# Side-chain swaps in a minibinder against a TIGR00288 family NYN domain protein

The surface that the binder covers on its target, a TIGR00288 family NYN domain-containing protein, is mostly helical, with a strand and a loop along one side. It mixes aliphatic and aromatic side chains with polar and charged ones. The binder is a helical miniprotein of 72 residues. Every structure and outcome described here is computed, not measured.

Target sequence: MAVLDALKGAFAKKSERNIACFVDGPNIMRKELGIDLDKVKKKLMKYGRIKVAKVFLDQFASDKLIEAVANQGFEVVIVPSDVDVAMAVDATQFVFNDKIDVIAIVSRDSDFKPVLAKAKEYGKETIVAATEPDFSAALKNSADIVIDVRE

Starting binder sequence: QNYGARYTPEKIAAATDNLAVIAEDHRDPDERAFFAEQVRRGRLALRDGDQALFHDVMRQAKRVLFGAPPNQ

At the start, the binder's first and third helices lie against the target helix that carries Val85, Val89, Gln93 and Phe96. The loop after the binder's first helix reaches target Lys118 and Tyr122, while its N-terminal loop rests on target Pro80.

1. I22Y ranks lower than the starting design. Ile22, in the binder's first helix, sits among target Val89, Thr92, Gln93 and Phe96, and with tyrosine there the binder cannot be placed reliably. The larger, rigid ring probably does not fit a space that suits a branched aliphatic side chain. Ile22 stays.

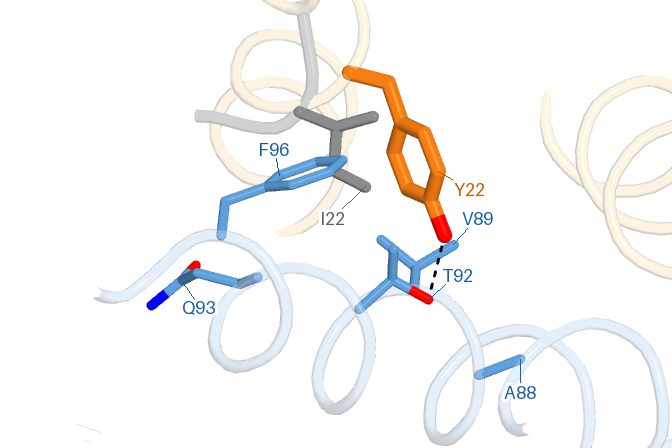
The I22Y swap, with the old side chain in gray, the new one in orange, and target residues including Val89, Thr92, Gln93 and Phe96 in blue. Each close-up shows one of several predicted models, with close polar atoms joined by dashes; some don't hold up in repeat predictions, and the text doesn't count them.

2. D25N brings a predicted gain. This position in the binder's first helix lies against target Phe96 both before and after the swap. Asparagine has nearly the shape of aspartate without its charge, so the likely benefit is that a carboxylate no longer has to shed water beside an aromatic ring. This becomes the best design so far.

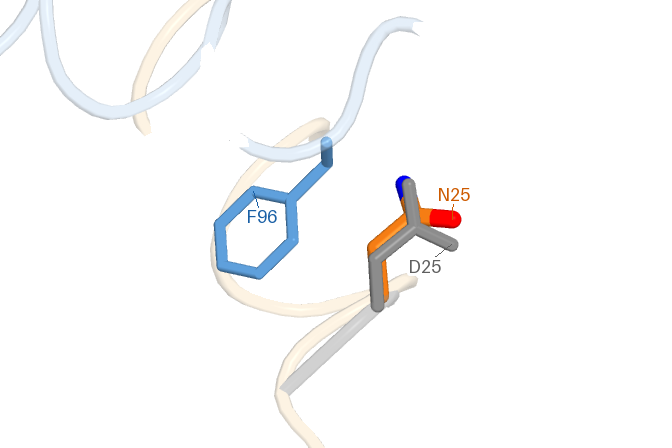
The D25N swap beside target Phe96.

3. With H26L, predicted affinity increases sharply. His26, in the loop after the binder's first helix, touches target Phe96 and hydrogen-bonds to Lys118. Leucine gives up that bond and nestles against Phe96, Lys118 and Tyr122, suggesting that the rings and the lysine's hydrocarbon stem prefer a nonpolar partner. Elsewhere, binder Val21 takes over from Ile22 in touching Phe96, and binder Phe66 reaches target Phe112. The swap is carried forward.

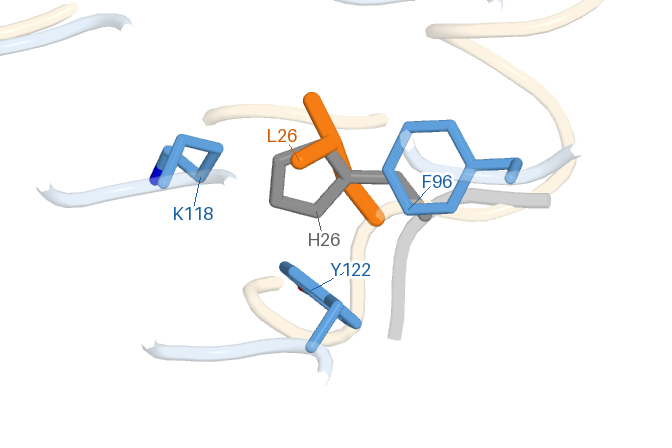
The H26L swap among target Phe96, Lys118 and Tyr122.

4. N18D/N25F ranks far lower than the best design so far. In the binder's first helix, Asn18 rests on target Gln93 and Asn25 on target Phe96, but the variant has no dependable bound arrangement. A new charge at position 18 or a bulky ring at 25 could be responsible, and this design cannot tell them apart. Neither is kept.

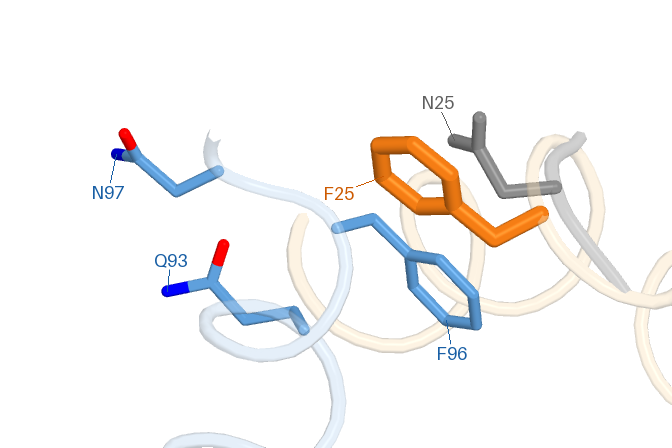
The N25F swap near target Gln93, Phe96 and Asn97, with the variant laid onto the earlier design's pose.

5. E31Q/F66I produces a large predicted loss. Glu31, in the binder's second helix, forms a salt bridge with target Lys118, which neutral glutamine only grazes. Phe66, in the third helix, spans target Asp84, Ala88, Asp111 and Phe112, whereas the smaller isoleucine retains just Asp111. Binder Leu26 also loses target Tyr122. Both the missing charge pair and the reduced packing may matter, and both swaps are dropped.

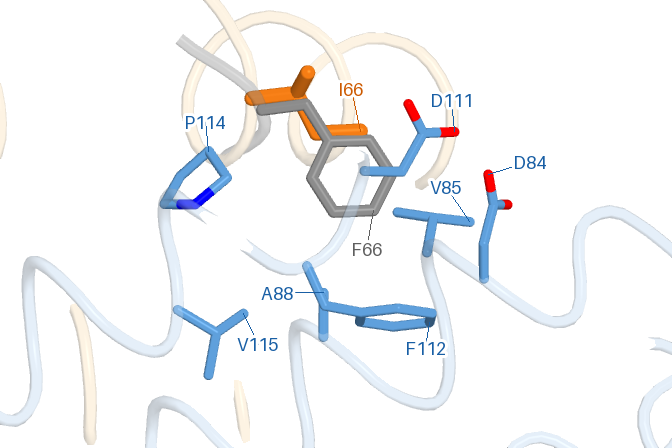
The F66I swap with surrounding target residues, including Asp84, Ala88, Asp111 and Phe112.

6. K11Q/K62R leaves predicted affinity about the same. In the binder's first helix, Gln11 donates a hydrogen bond to the backbone of target Ile78, as lysine does. In the third, Arg62 preserves the salt bridge to target Asp84 and the contact with Val85. Binder Phe66 trades target Phe112 for Val85. Each new side chain appears to do the old one's job, and neither is adopted.

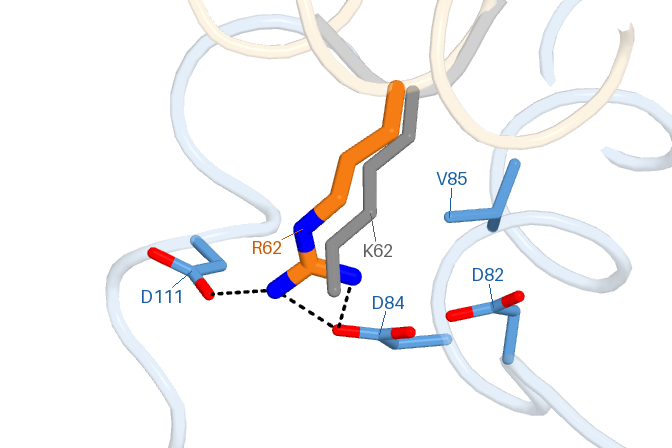
The K62R swap near target Asp82, Asp84, Val85 and Asp111.

7. Predicted affinity decreases steeply with N25L/G67E. Beforehand, binder Asn25 lies on target Phe96, and Gly67, just past the third helix, skims target Pro114. Afterward, the binder's placement is too uncertain to read contacts from. Replacing glycine restricts the backbone and here adds a charge, while leucine removes a polar amide, so either swap could be at fault. Both are set aside.

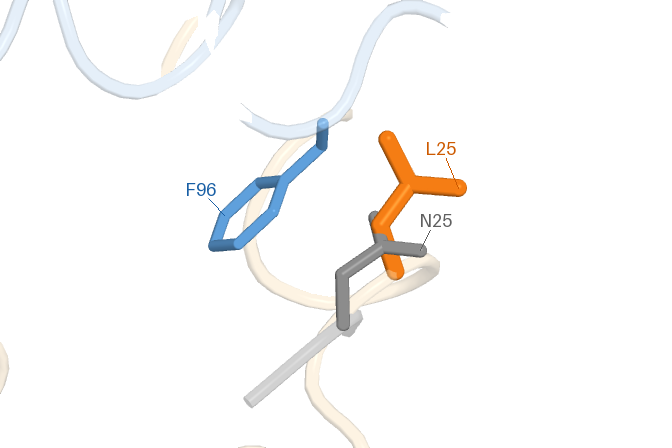
The N25L swap beside target Phe96.

8. A61R/L65A ranks far lower. Both positions are in the binder's third helix, where Ala61 lightly brushes target Val85 and Val89, and Leu65 fits against target Ala88, Val89 and Thr92. No trustworthy complex emerges for the variant. Plausibly, arginine forces bulk and charge onto a nonpolar patch, alanine leaves a cavity, or both. The pair is discarded.

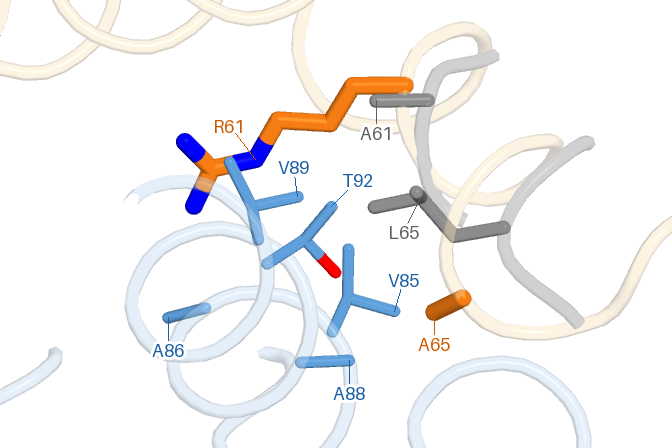
The A61R/L65A swaps facing target Val85, Ala86, Ala88, Val89 and Thr92.

9. A5H makes no appreciable difference to the ranking. Ala5, in the binder's N-terminal loop, rests on target Pro80, while histidine makes only glancing contact with Pro80 and Gln59. Farther away, binder Arg27 gains a hydrogen bond to the backbone of target Glu121, and binder Lys62 meets target Asp82. These shifts may offset one another or simply matter little. Ala5 remains.

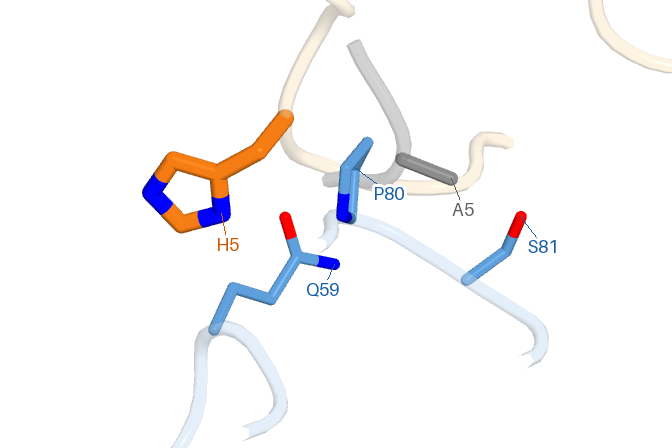
The A5H swap near target Gln59, Pro80 and Ser81.

10. R6M ranks level with the best design so far. Whether arginine or methionine, this residue of the binder's N-terminal loop hardly reaches target Pro80. A hydrophobic side chain generally helps only when it has a surface to bury, and this one seems to find little. The swap is not retained.

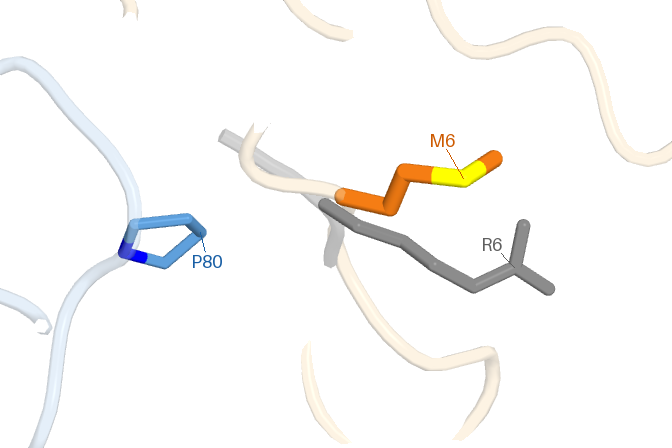
The R6M swap near target Pro80.

11. A15I/A61V ranks higher. In the binder's third helix, Ala61 only skirts target Val85 and Val89, whereas valine settles onto Val85. In the first helix, Ala15 grazes target Val89, and isoleucine grazes Ala86 as well. The added carbon probably fills space over this nonpolar patch, though neither swap can be credited alone. Binder Met58 gains target Asp82 and binder Phe66 exchanges Phe112 for Val85, while binder Val21 and Leu65 lose target Phe96 and Thr92, respectively. Both swaps are carried forward.

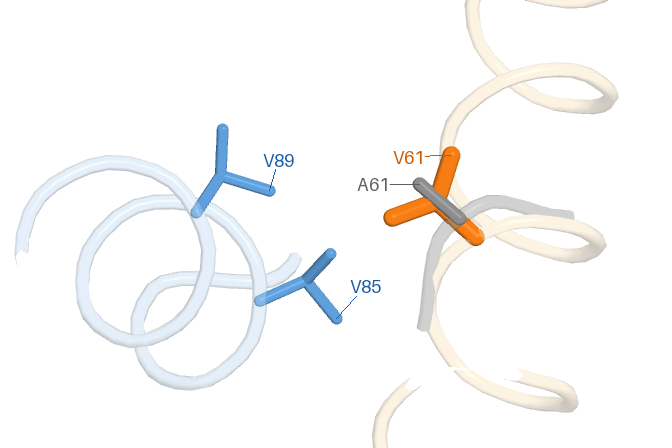
The A61V swap facing target Val85 and Val89.

12. Y3P/K11Q yields neither a predicted gain nor a loss. Binder position 3, in the N-terminal loop, makes no lasting target contact as tyrosine or proline. Binder Gln11 keeps the hydrogen bond to the backbone of target Ile78 and also leans on Pro80. Binder Asn2, Ile15 and Asn18 pick up target Ser81, Ala86 and Asp90, respectively, while binder Met58 loses Asp82. Added contacts evidently need not raise a design's rank, and the pair is left out.

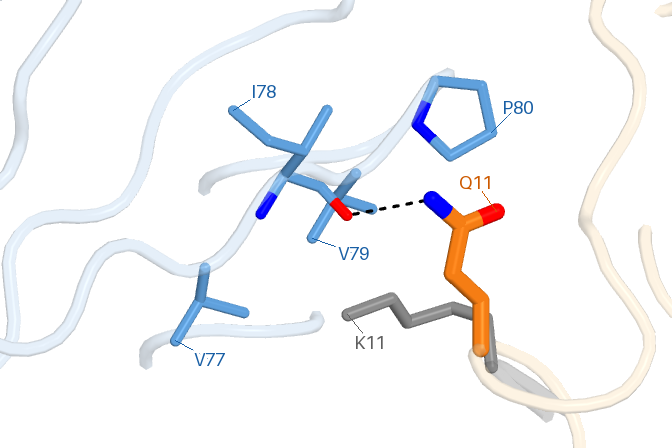
The K11Q swap alongside target Val77, Ile78, Val79 and Pro80.

13. With V21R, predicted affinity holds roughly steady. Val21, in the binder's first helix, touches target Gln93, and arginine keeps that contact while adding a hydrogen bond to the same residue. A surface hydrogen bond competes with water, which may be why it earns nothing here. Val21 stays.

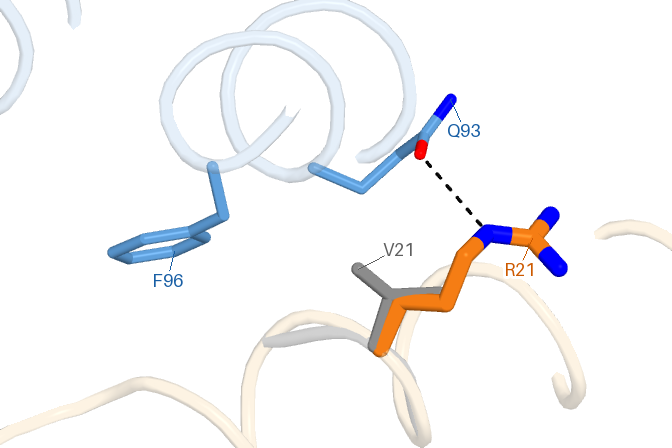
The V21R swap near target Gln93 and Phe96.

14. K62I gives a predicted loss. Isoleucine at this position in the binder's third helix still lies against target Val85 but cannot form lysine's salt bridge with Asp84. Since arginine preserves both the bridge and the ranking in design 6, the positive charge is probably what counts. Lys62 is retained.

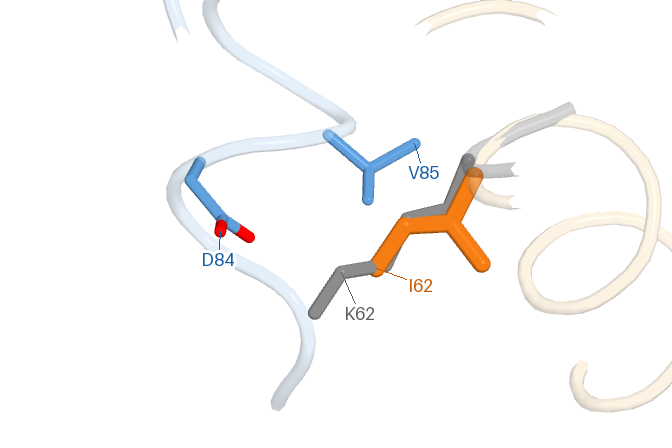
The K62I swap beside target Asp84 and Val85.

15. N18L ranks lower than the best design so far. Asn18, in the binder's first helix, meets target Gln93, and leucine extends that contact to Val89 and Asp90. Meanwhile, binder Leu26 loses target Tyr122. That loss may outweigh the new packing, or a nonpolar group may sit poorly beside the acid of Asp90 and the amide of Gln93. The swap is dropped.

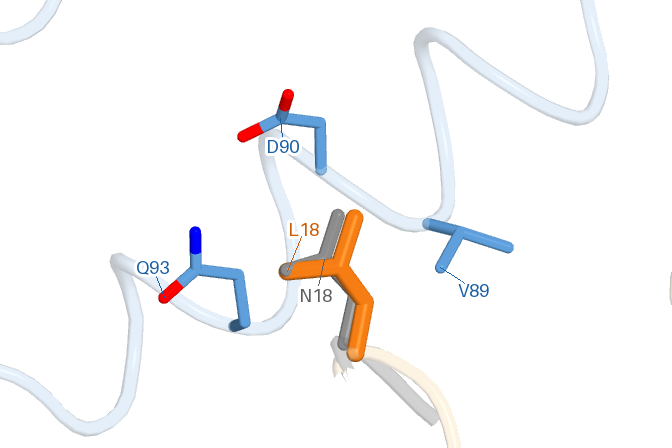
The N18L swap among target Val89, Asp90 and Gln93.

16. R27H leaves the ranking essentially unchanged. In the loop after the binder's first helix, both residues lie against target Tyr122 and hydrogen-bond to it through their own backbone. That bond needs no particular side chain, which likely explains the tolerance. Arg27 remains.

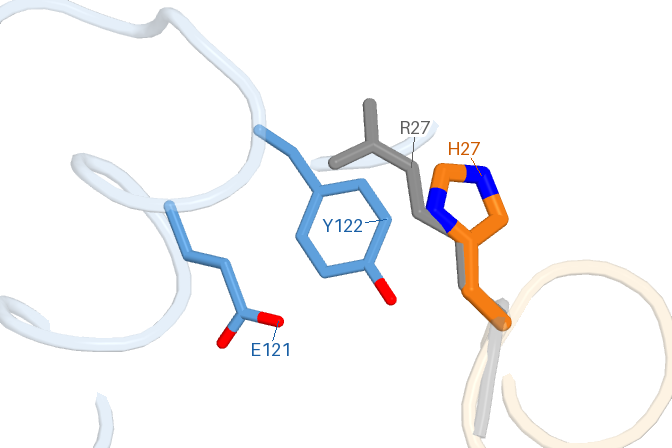
The R27H swap beside target Glu121 and Tyr122.

17. N2K has little effect on predicted affinity. Near the binder's N terminus, neither asparagine nor lysine keeps in touch with the target, so the added charge apparently has no partner. The swap is not adopted.

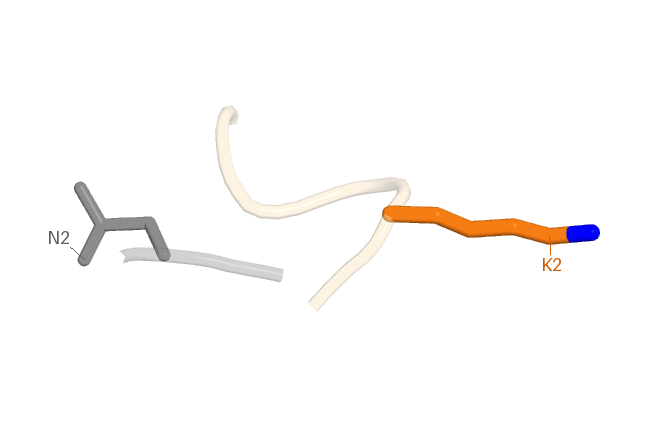
The N2K swap, with the old binder laid onto the new pose and no target residue close enough to be drawn.

The best design overall is design 11, which carries A15I/D25N/H26L/A61V. It ranks far higher than the start, and its interface is predicted with confidence.

Final binder sequence: QNYGARYTPEKIAAITDNLAVIAENLRDPDERAFFAEQVRRGRLALRDGDQALFHDVMRQVKRVLFGAPPNQ

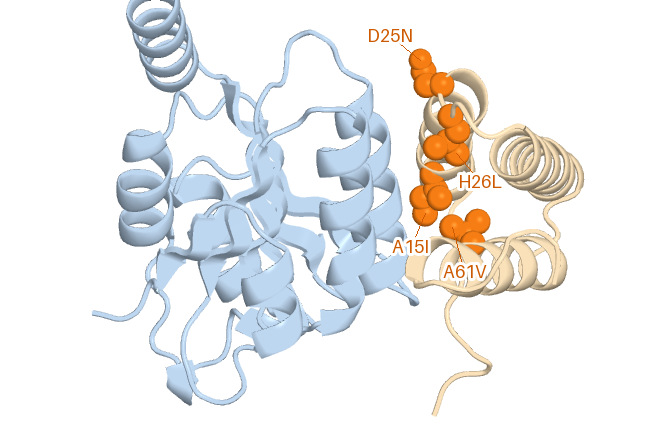
The whole final complex, with the target in pale blue, the binder in pale orange and the side chains that differ from the start as orange spheres.

Against this target, the predictions favor well-fitted nonpolar side chains along the helix running from target Val85 to Phe96. Binder Leu19, Ile22, Met58, Leu65 and Phe66 cover that surface, and modest enlargement to Ile15 and Val61 helps when the two come together. The largest predicted gain comes from leucine at binder position 26, among target Phe96, Lys118 and Tyr122. Next to it, neutral Asn25 is preferred to aspartate.

Around this core, the predictions favor a positive side chain at binder position 62, opposite target Asp84, and asparagine over leucine at position 18. The salt bridge from binder Glu31 to target Lys118 looks worth keeping, although it is never changed alone. Binder position 11 can reach the target backbone with lysine or glutamine, and positions 2, 3, 5, 6, 21 and 27 tolerate the swaps tried without benefiting from them.

The predictions argue against tyrosine at binder position 22 and against replacing Asn18 or Lys62 with an aliphatic residue. Shrinking Leu65 or Phe66, enlarging Asn25, and adding charge at 18, 61 or 67 also call for caution, though the evidence for each comes only from paired swaps.